# Changing a nanobody against an ArsR family regulator

Let us begin with a phenylalanine. It sat on a helix of our target, an ArsR family transcriptional regulator, an aromatic ring flanked in sequence by a greasy isoleucine and a charged lysine.

Here is the target: MVFRKLKSEAEIAIRHLKVLKAVMEKQPIGIFKLSDLLDMPKHRVRYSLRVLEQSGIIVPTQYGAMIRDEGYDKIEEMKKDVNELKDMIQNIEEILNEL

And here is the starting binder, a nanobody: QVQLVESGGGLAKPGGSLRLSCVATGTISSIIDVGWYRQAPGKDRELVAEILGGDGPDYADSVKGRFTISRDDAKNAVYLQMSDLKSEDTAVYYCNIRIGQRVGGSYTYPDYWGQGTRVTVSS

Numbering runs sequentially along each chain, not by an antibody scheme, and CDR1, CDR2 and CDR3 are the binder's three recognition loops. Every structure and binding effect I describe was computed rather than measured. A script chose the changes, making each on the best design so far.

## Tyrosine in place of Arg98

The first variant put tyrosine in place of Arg98 in the binder's CDR3, trading a positive charge for a ring. The starting design had no reliable placement on the target, so I cannot tell you what the arginine touched. The change was a predicted loss for binding. The variant could not be placed reliably either, leaving no contacts to explain the result, and Arg98 stayed.

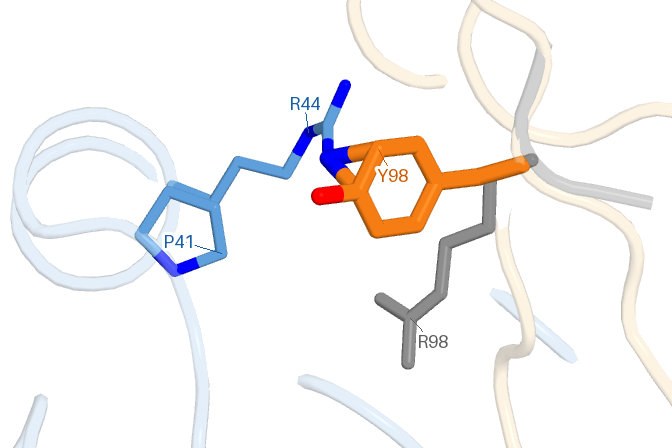
Tyrosine (orange) in place of Arg98 (gray), with target Pro41 and Arg44 (blue) and the old binder laid onto the new pose. In every panel, a dashed line is a polar contact in that particular model; some don't hold up in repeat predictions, and the text doesn't count them.

## Valine in place of Gly56

In CDR2, valine in place of Gly56 added a branched side chain at a position with no known partners. In the prediction, this seemed to hurt binding. The docking remained uncertain. Valine may have restricted the loop, though that is only an inference from chemistry, and the glycine was kept.

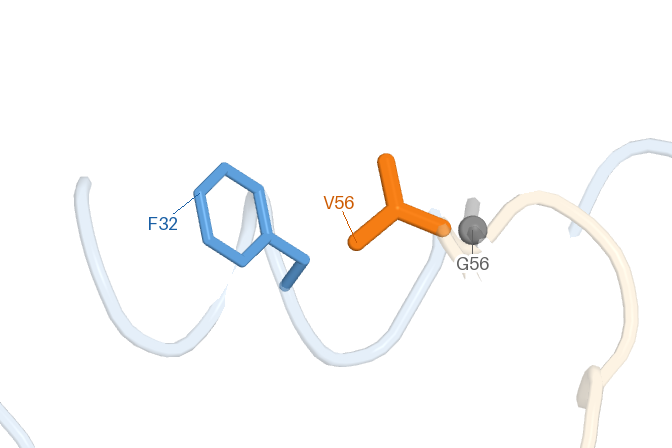
Valine in place of Gly56, with target Phe32.

## Asparagine in place of Gly54

Nearby, asparagine in place of Gly54 gave CDR2 a small polar side chain, again where no contacts could be assigned. Upon this change, the complex was predicted to form less readily. No trustworthy pose emerged to tell us why, and the starting design stood.

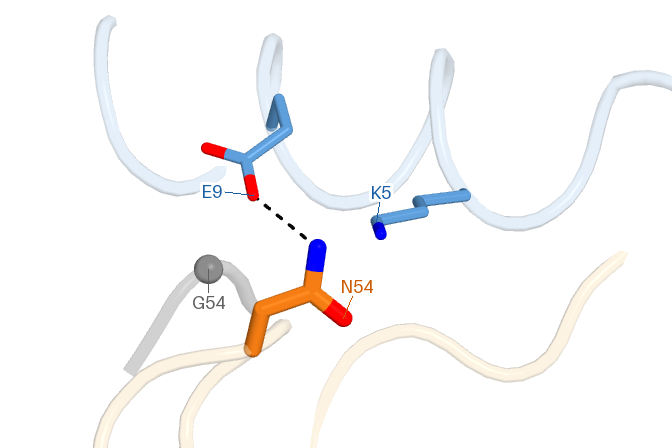
Asparagine in place of Gly54, with target Lys5 and Glu9 and the old binder laid onto the new pose.

## Leucine, phenylalanine and lysine in place of Ile31, Leu52 and Asp55

This variant combined leucine in place of the binder's Ile31, in CDR1, with phenylalanine in place of Leu52 and lysine in place of Asp55, in CDR2. None had established partners. The variant probably bound worse, by the prediction, and was dropped. With shape, bulk and charge changing together and the pose unresolved, no single change could be blamed.

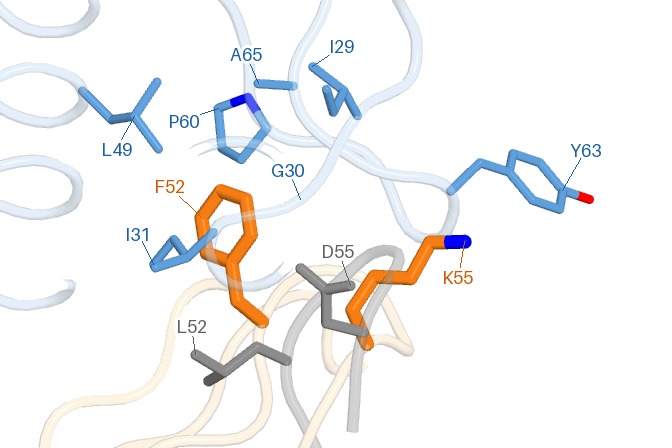
Phenylalanine and lysine in place of Leu52 and Asp55, with target residues including Gly30, Ile31, Pro60 and Tyr63.

## Asparagine, glutamine and leucine in place of Gly54, Gly56 and Tyr109

Asparagine in place of Gly54 returned, now with glutamine in place of Gly56 and, in CDR3, leucine in place of Tyr109. What the old residues touched was unknown. The combination was a computed loss for binding and was set aside. Removing two glycines may have constrained CDR2, but there was no dependable structure to check that against.

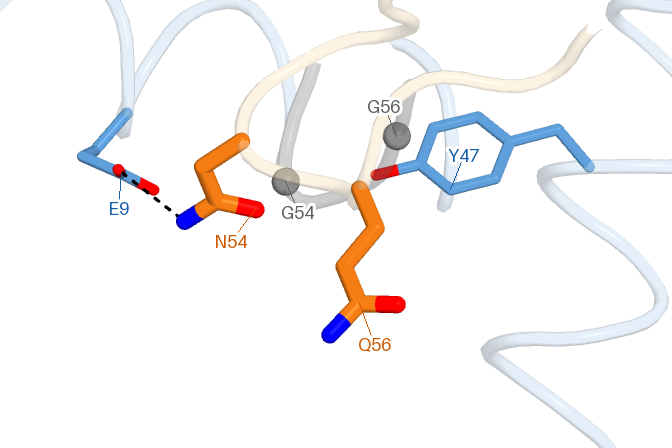
Asparagine and glutamine in place of Gly54 and Gly56, with target Glu9 and Tyr47 and the old binder laid onto the new pose.

## Histidine in place of Asp58

Now consider histidine in place of Asp58, a CDR2 acid with no assignable contacts. In the model, this seemed to help binding. The nanobody took up a credible pose, with His58 resting against target Phe32, the phenylalanine we began with. A largely neutral ring plausibly suited that aromatic neighbor better than a carboxylate, which is costly to take out of water. This became the best design so far.

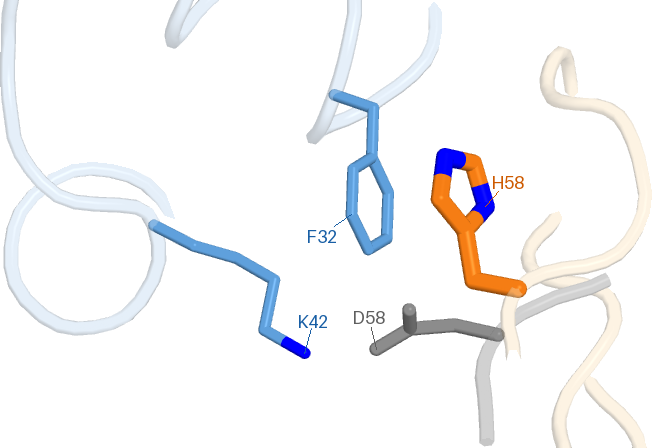
Histidine in place of Asp58, with target Phe32 and Lys42.

## Tyrosine in place of Ser30

Over in CDR1, tyrosine in place of Ser30 enlarged a residue that had no lasting contact with the target. Upon this change, the modelled complex formed more readily. Tyr30 hydrogen-bonded to the backbone of target Pro60 and lay against target Thr61. Both side chains carry a hydroxyl, so the likely advantages were tyrosine's reach and packing surface. Tyr30 was carried forward with His58.

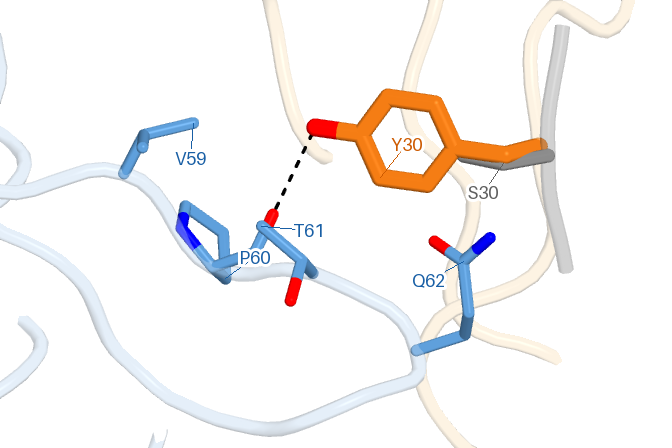
Tyrosine in place of Ser30, with target Val59, Pro60, Thr61 and Gln62.

## Glycine in place of Ser106

Glycine in place of Ser106 removed a CDR3 side chain that had no steady partner on the target. The variant was predicted to bind about equally. Glycine found no partner either, so presumably the interface had little to gain or lose here. The serine stayed.

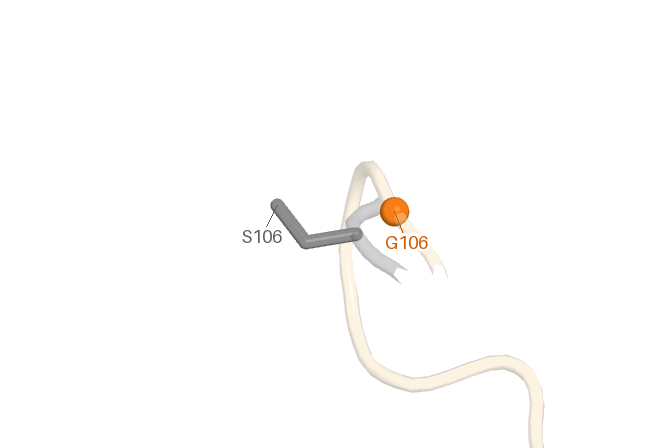
Glycine in place of Ser106, with no target residue near enough to draw.

## Serine in place of Asp111

Also in CDR3, serine in place of Asp111 replaced an acid that formed a salt bridge with target Arg50. The change was computed to be binding-neutral. The bridge disappeared, and serine made no regular contact of its own. Perhaps the charge pair had earned little more than it cost in lost hydration. The best design so far kept its aspartate.

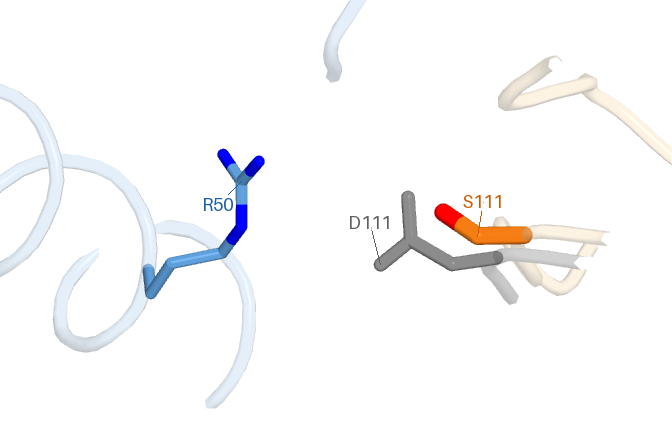
Serine in place of Asp111, with target Arg50.

## Serine in place of Gly54

Back in CDR2 came serine in place of Gly54, whose backbone hydrogen-bonded to target Lys33 and to the backbone of target Gln62. This seemed to hurt predicted binding badly. The variant no longer docked convincingly and was discarded. I would infer that this close approach left no room for a side chain, or needed a backbone shape that favors glycine. Either would fit the earlier asparagine result.

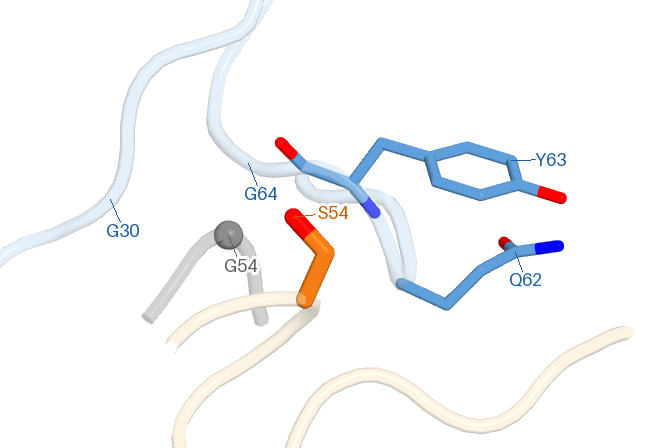
Serine in place of Gly54, laid onto the earlier design's pose, with target Gly30, Gln62, Tyr63 and Gly64.

## Leucine in place of Ser29

Leucine in place of Ser29 put a hydrophobic group beside the binder's Tyr30, where serine had made no sustained target contact. Upon this change, the complex was expected to form about as readily. Leucine did not engage the target either, which suggested that its extra surface went unused. It was not adopted.

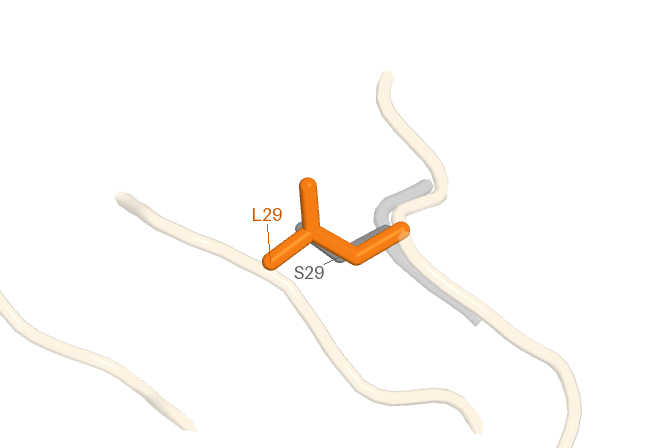
Leucine in place of Ser29, with no target residue close enough to show.

## Asparagine, threonine and asparagine in place of Ile31, Gly54 and Asp55

Here the binder received asparagine in place of Ile31, threonine in place of Gly54 and asparagine in place of Asp55. Its Ile31 had only grazed target Gln62, while Gly54 made the backbone bonds we just met. Asp55 had nestled against target Gly30 and Phe32 and hydrogen-bonded to the backbone of target Ile31, Phe32 and Lys33.

The variant was predicted to bind far worse, lost its defined pose and was rejected. Threonine may have caused the same trouble as serine at position 54, and asparagine may have been a poorer partner than aspartate for backbone NH groups, but these effects were not separated.

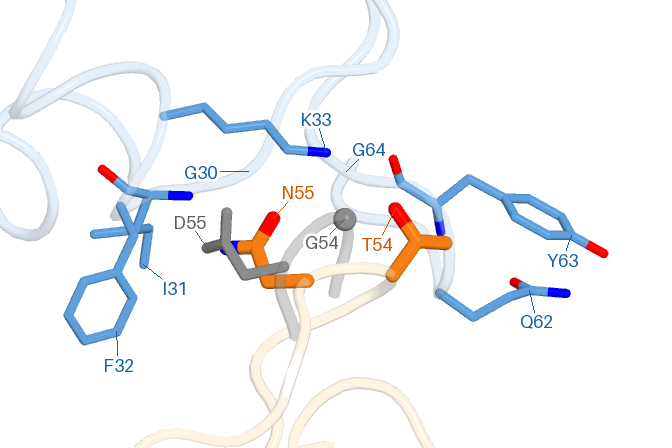
Threonine and asparagine in place of Gly54 and Asp55, laid onto the earlier design's pose, with target Gly30 to Lys33 and Gln62 to Gly64.

## Alanines in place of Gly53 and Gly100, serine in place of Asp111

This variant had alanine in place of Gly53 in CDR2, plus alanine in place of Gly100 and serine in place of Asp111 in CDR3. Gly53 had brushed target Gly30, Ile31 and the loop from Thr61 to Gly64. Gly100 had no steady contact, and Asp111 paired with target Arg50.

Together the changes were a predicted gain for binding, and all were carried forward. Ala53 packed against target Gln62, while Ala100 and Ser111 had no lasting partners. The salt bridge went, as did the backbone bond between binder Gly54 and target Gln62. Since Ser111 alone had been neutral, the new methyl group at 53 is a tempting explanation. But either alanine might have steadied its loop, and neither was tested alone.

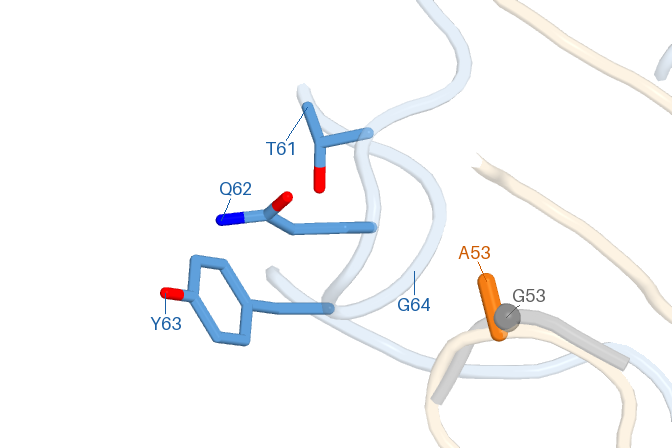
Alanine in place of Gly53, with target Thr61, Gln62, Tyr63 and Gly64.

## Glutamate, alanine and proline in place of Tyr30, Gly54 and His58

Next came glutamate in place of Tyr30, alanine in place of Gly54 and proline in place of His58. The binder's Tyr30 had bonded to the backbone of target Pro60 and leaned on Thr61 and Gln62. Gly54 still bonded to target Lys33, and His58 touched target Phe32.

In the calculation, this set seemed to hurt binding severely. No reliable pose remained, and the variant was dropped. It removed two contacting rings and added a side chain at 54, and any of those might have contributed.

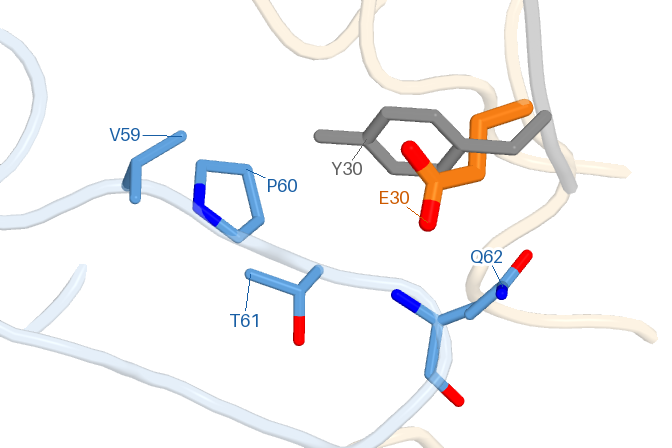
Glutamate in place of Tyr30, laid onto the earlier design's pose, with target Val59, Pro60, Thr61 and Gln62.

## Glycine in place of Ser106, revisited

Glycine in place of Ser106 came up again, in a CDR3 now carrying Ala100 and Ser111. Ser106 still had no regular target contact. The variant probably bound about equally, by the model. Glycine also stayed out of the interface, the likely reason for the indifference, and the serine was retained.

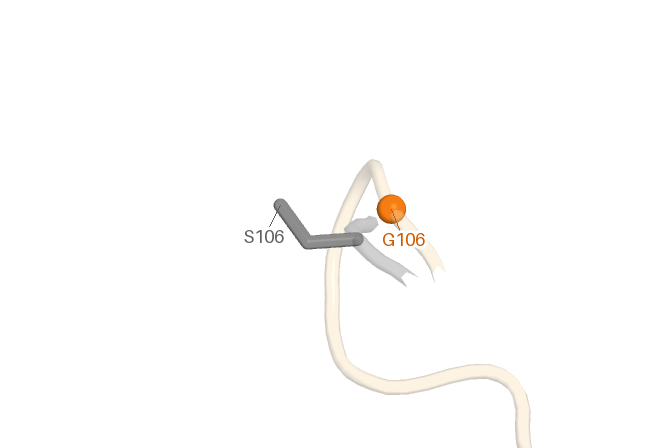
Glycine in place of Ser106, with no target residue within drawing range.

## Leucine in place of Ser29, revisited

Leucine in place of Ser29 was also repeated, with that CDR1 serine still lacking a consistent partner. The change was binding-neutral in the prediction. Leucine again gained no contact, apparently having nothing to pack against, and the best design so far was unchanged.

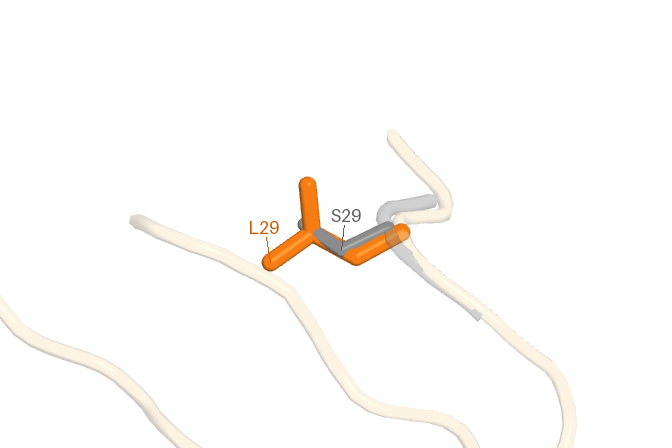
Leucine in place of Ser29, with no target residue near enough to appear.

## Isoleucine in place of Leu52

Isoleucine in place of Leu52 moved the branch point of a CDR2 side chain that lay against target Ile31 and Phe32. The change was a predicted loss for binding. Isoleucine touched the same residues, and binder Arg98 even gained packing against target Pro60, so the contacts did not explain the loss. Branching nearer the backbone may have fitted less comfortably. Leu52 stayed.

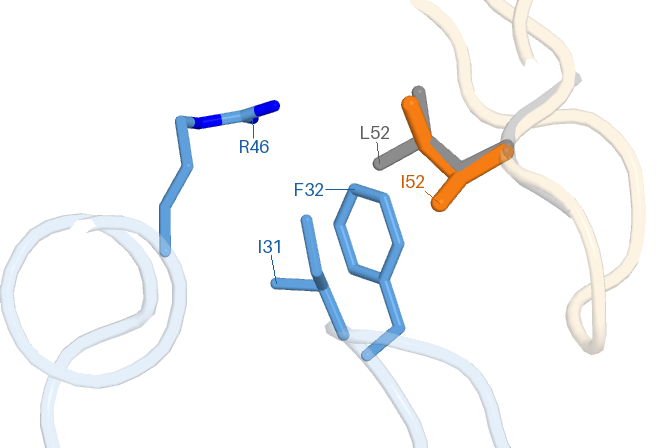
Isoleucine in place of Leu52, with target Ile31, Phe32 and Arg46.

## The resulting design and what the target wants

The best design overall carried Tyr30, Ala53, His58, Ala100 and Ser111. It was predicted to bind far better than the start, although confidence in its modelled interface was only moderate.

Here is its sequence: QVQLVESGGGLAKPGGSLRLSCVATGTISYIIDVGWYRQAPGKDRELVAEILAGDGPHYADSVKGRFTISRDDAKNAVYLQMSDLKSEDTAVYYCNIRIAQRVGGSYTYPSYWGQGTRVTVSS

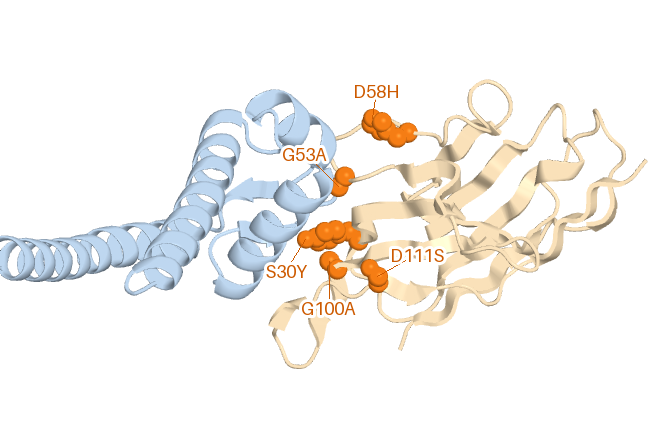
The whole final complex, with the target pale blue, the binder pale orange and the side chains that differ from the start as orange spheres.

So what should you take away? The predictions favored a CDR2 fitted closely around target Phe32, with histidine at binder position 58 and leucine at 52. Binder Asp55 offered its carboxylate to the target backbone there, and Glu50, never varied, touched the ring while pairing with target Lys42. Glycine was favored at 54, and alanine at 53 was part of a favorable combination.

A second patch lay along target Val59 to Gln62. There the predictions favored tyrosine at binder position 30, long enough both to pack and to hydrogen-bond, with binder Ile32 and Tyr109 adding hydrophobic contact. Binder Arg98 paired with target Glu53 despite lying near the like charge of target Arg50. The single changes at binder positions 29, 106 and 111 mattered little, even when a salt bridge was lost.

As for what to avoid, the predictions argued against isoleucine at 52 and, less securely because no pose supported them, valine at 56 and tyrosine at 98. Above all, they argued against a side chain at 54: every variant that carried one was predicted to bind worse.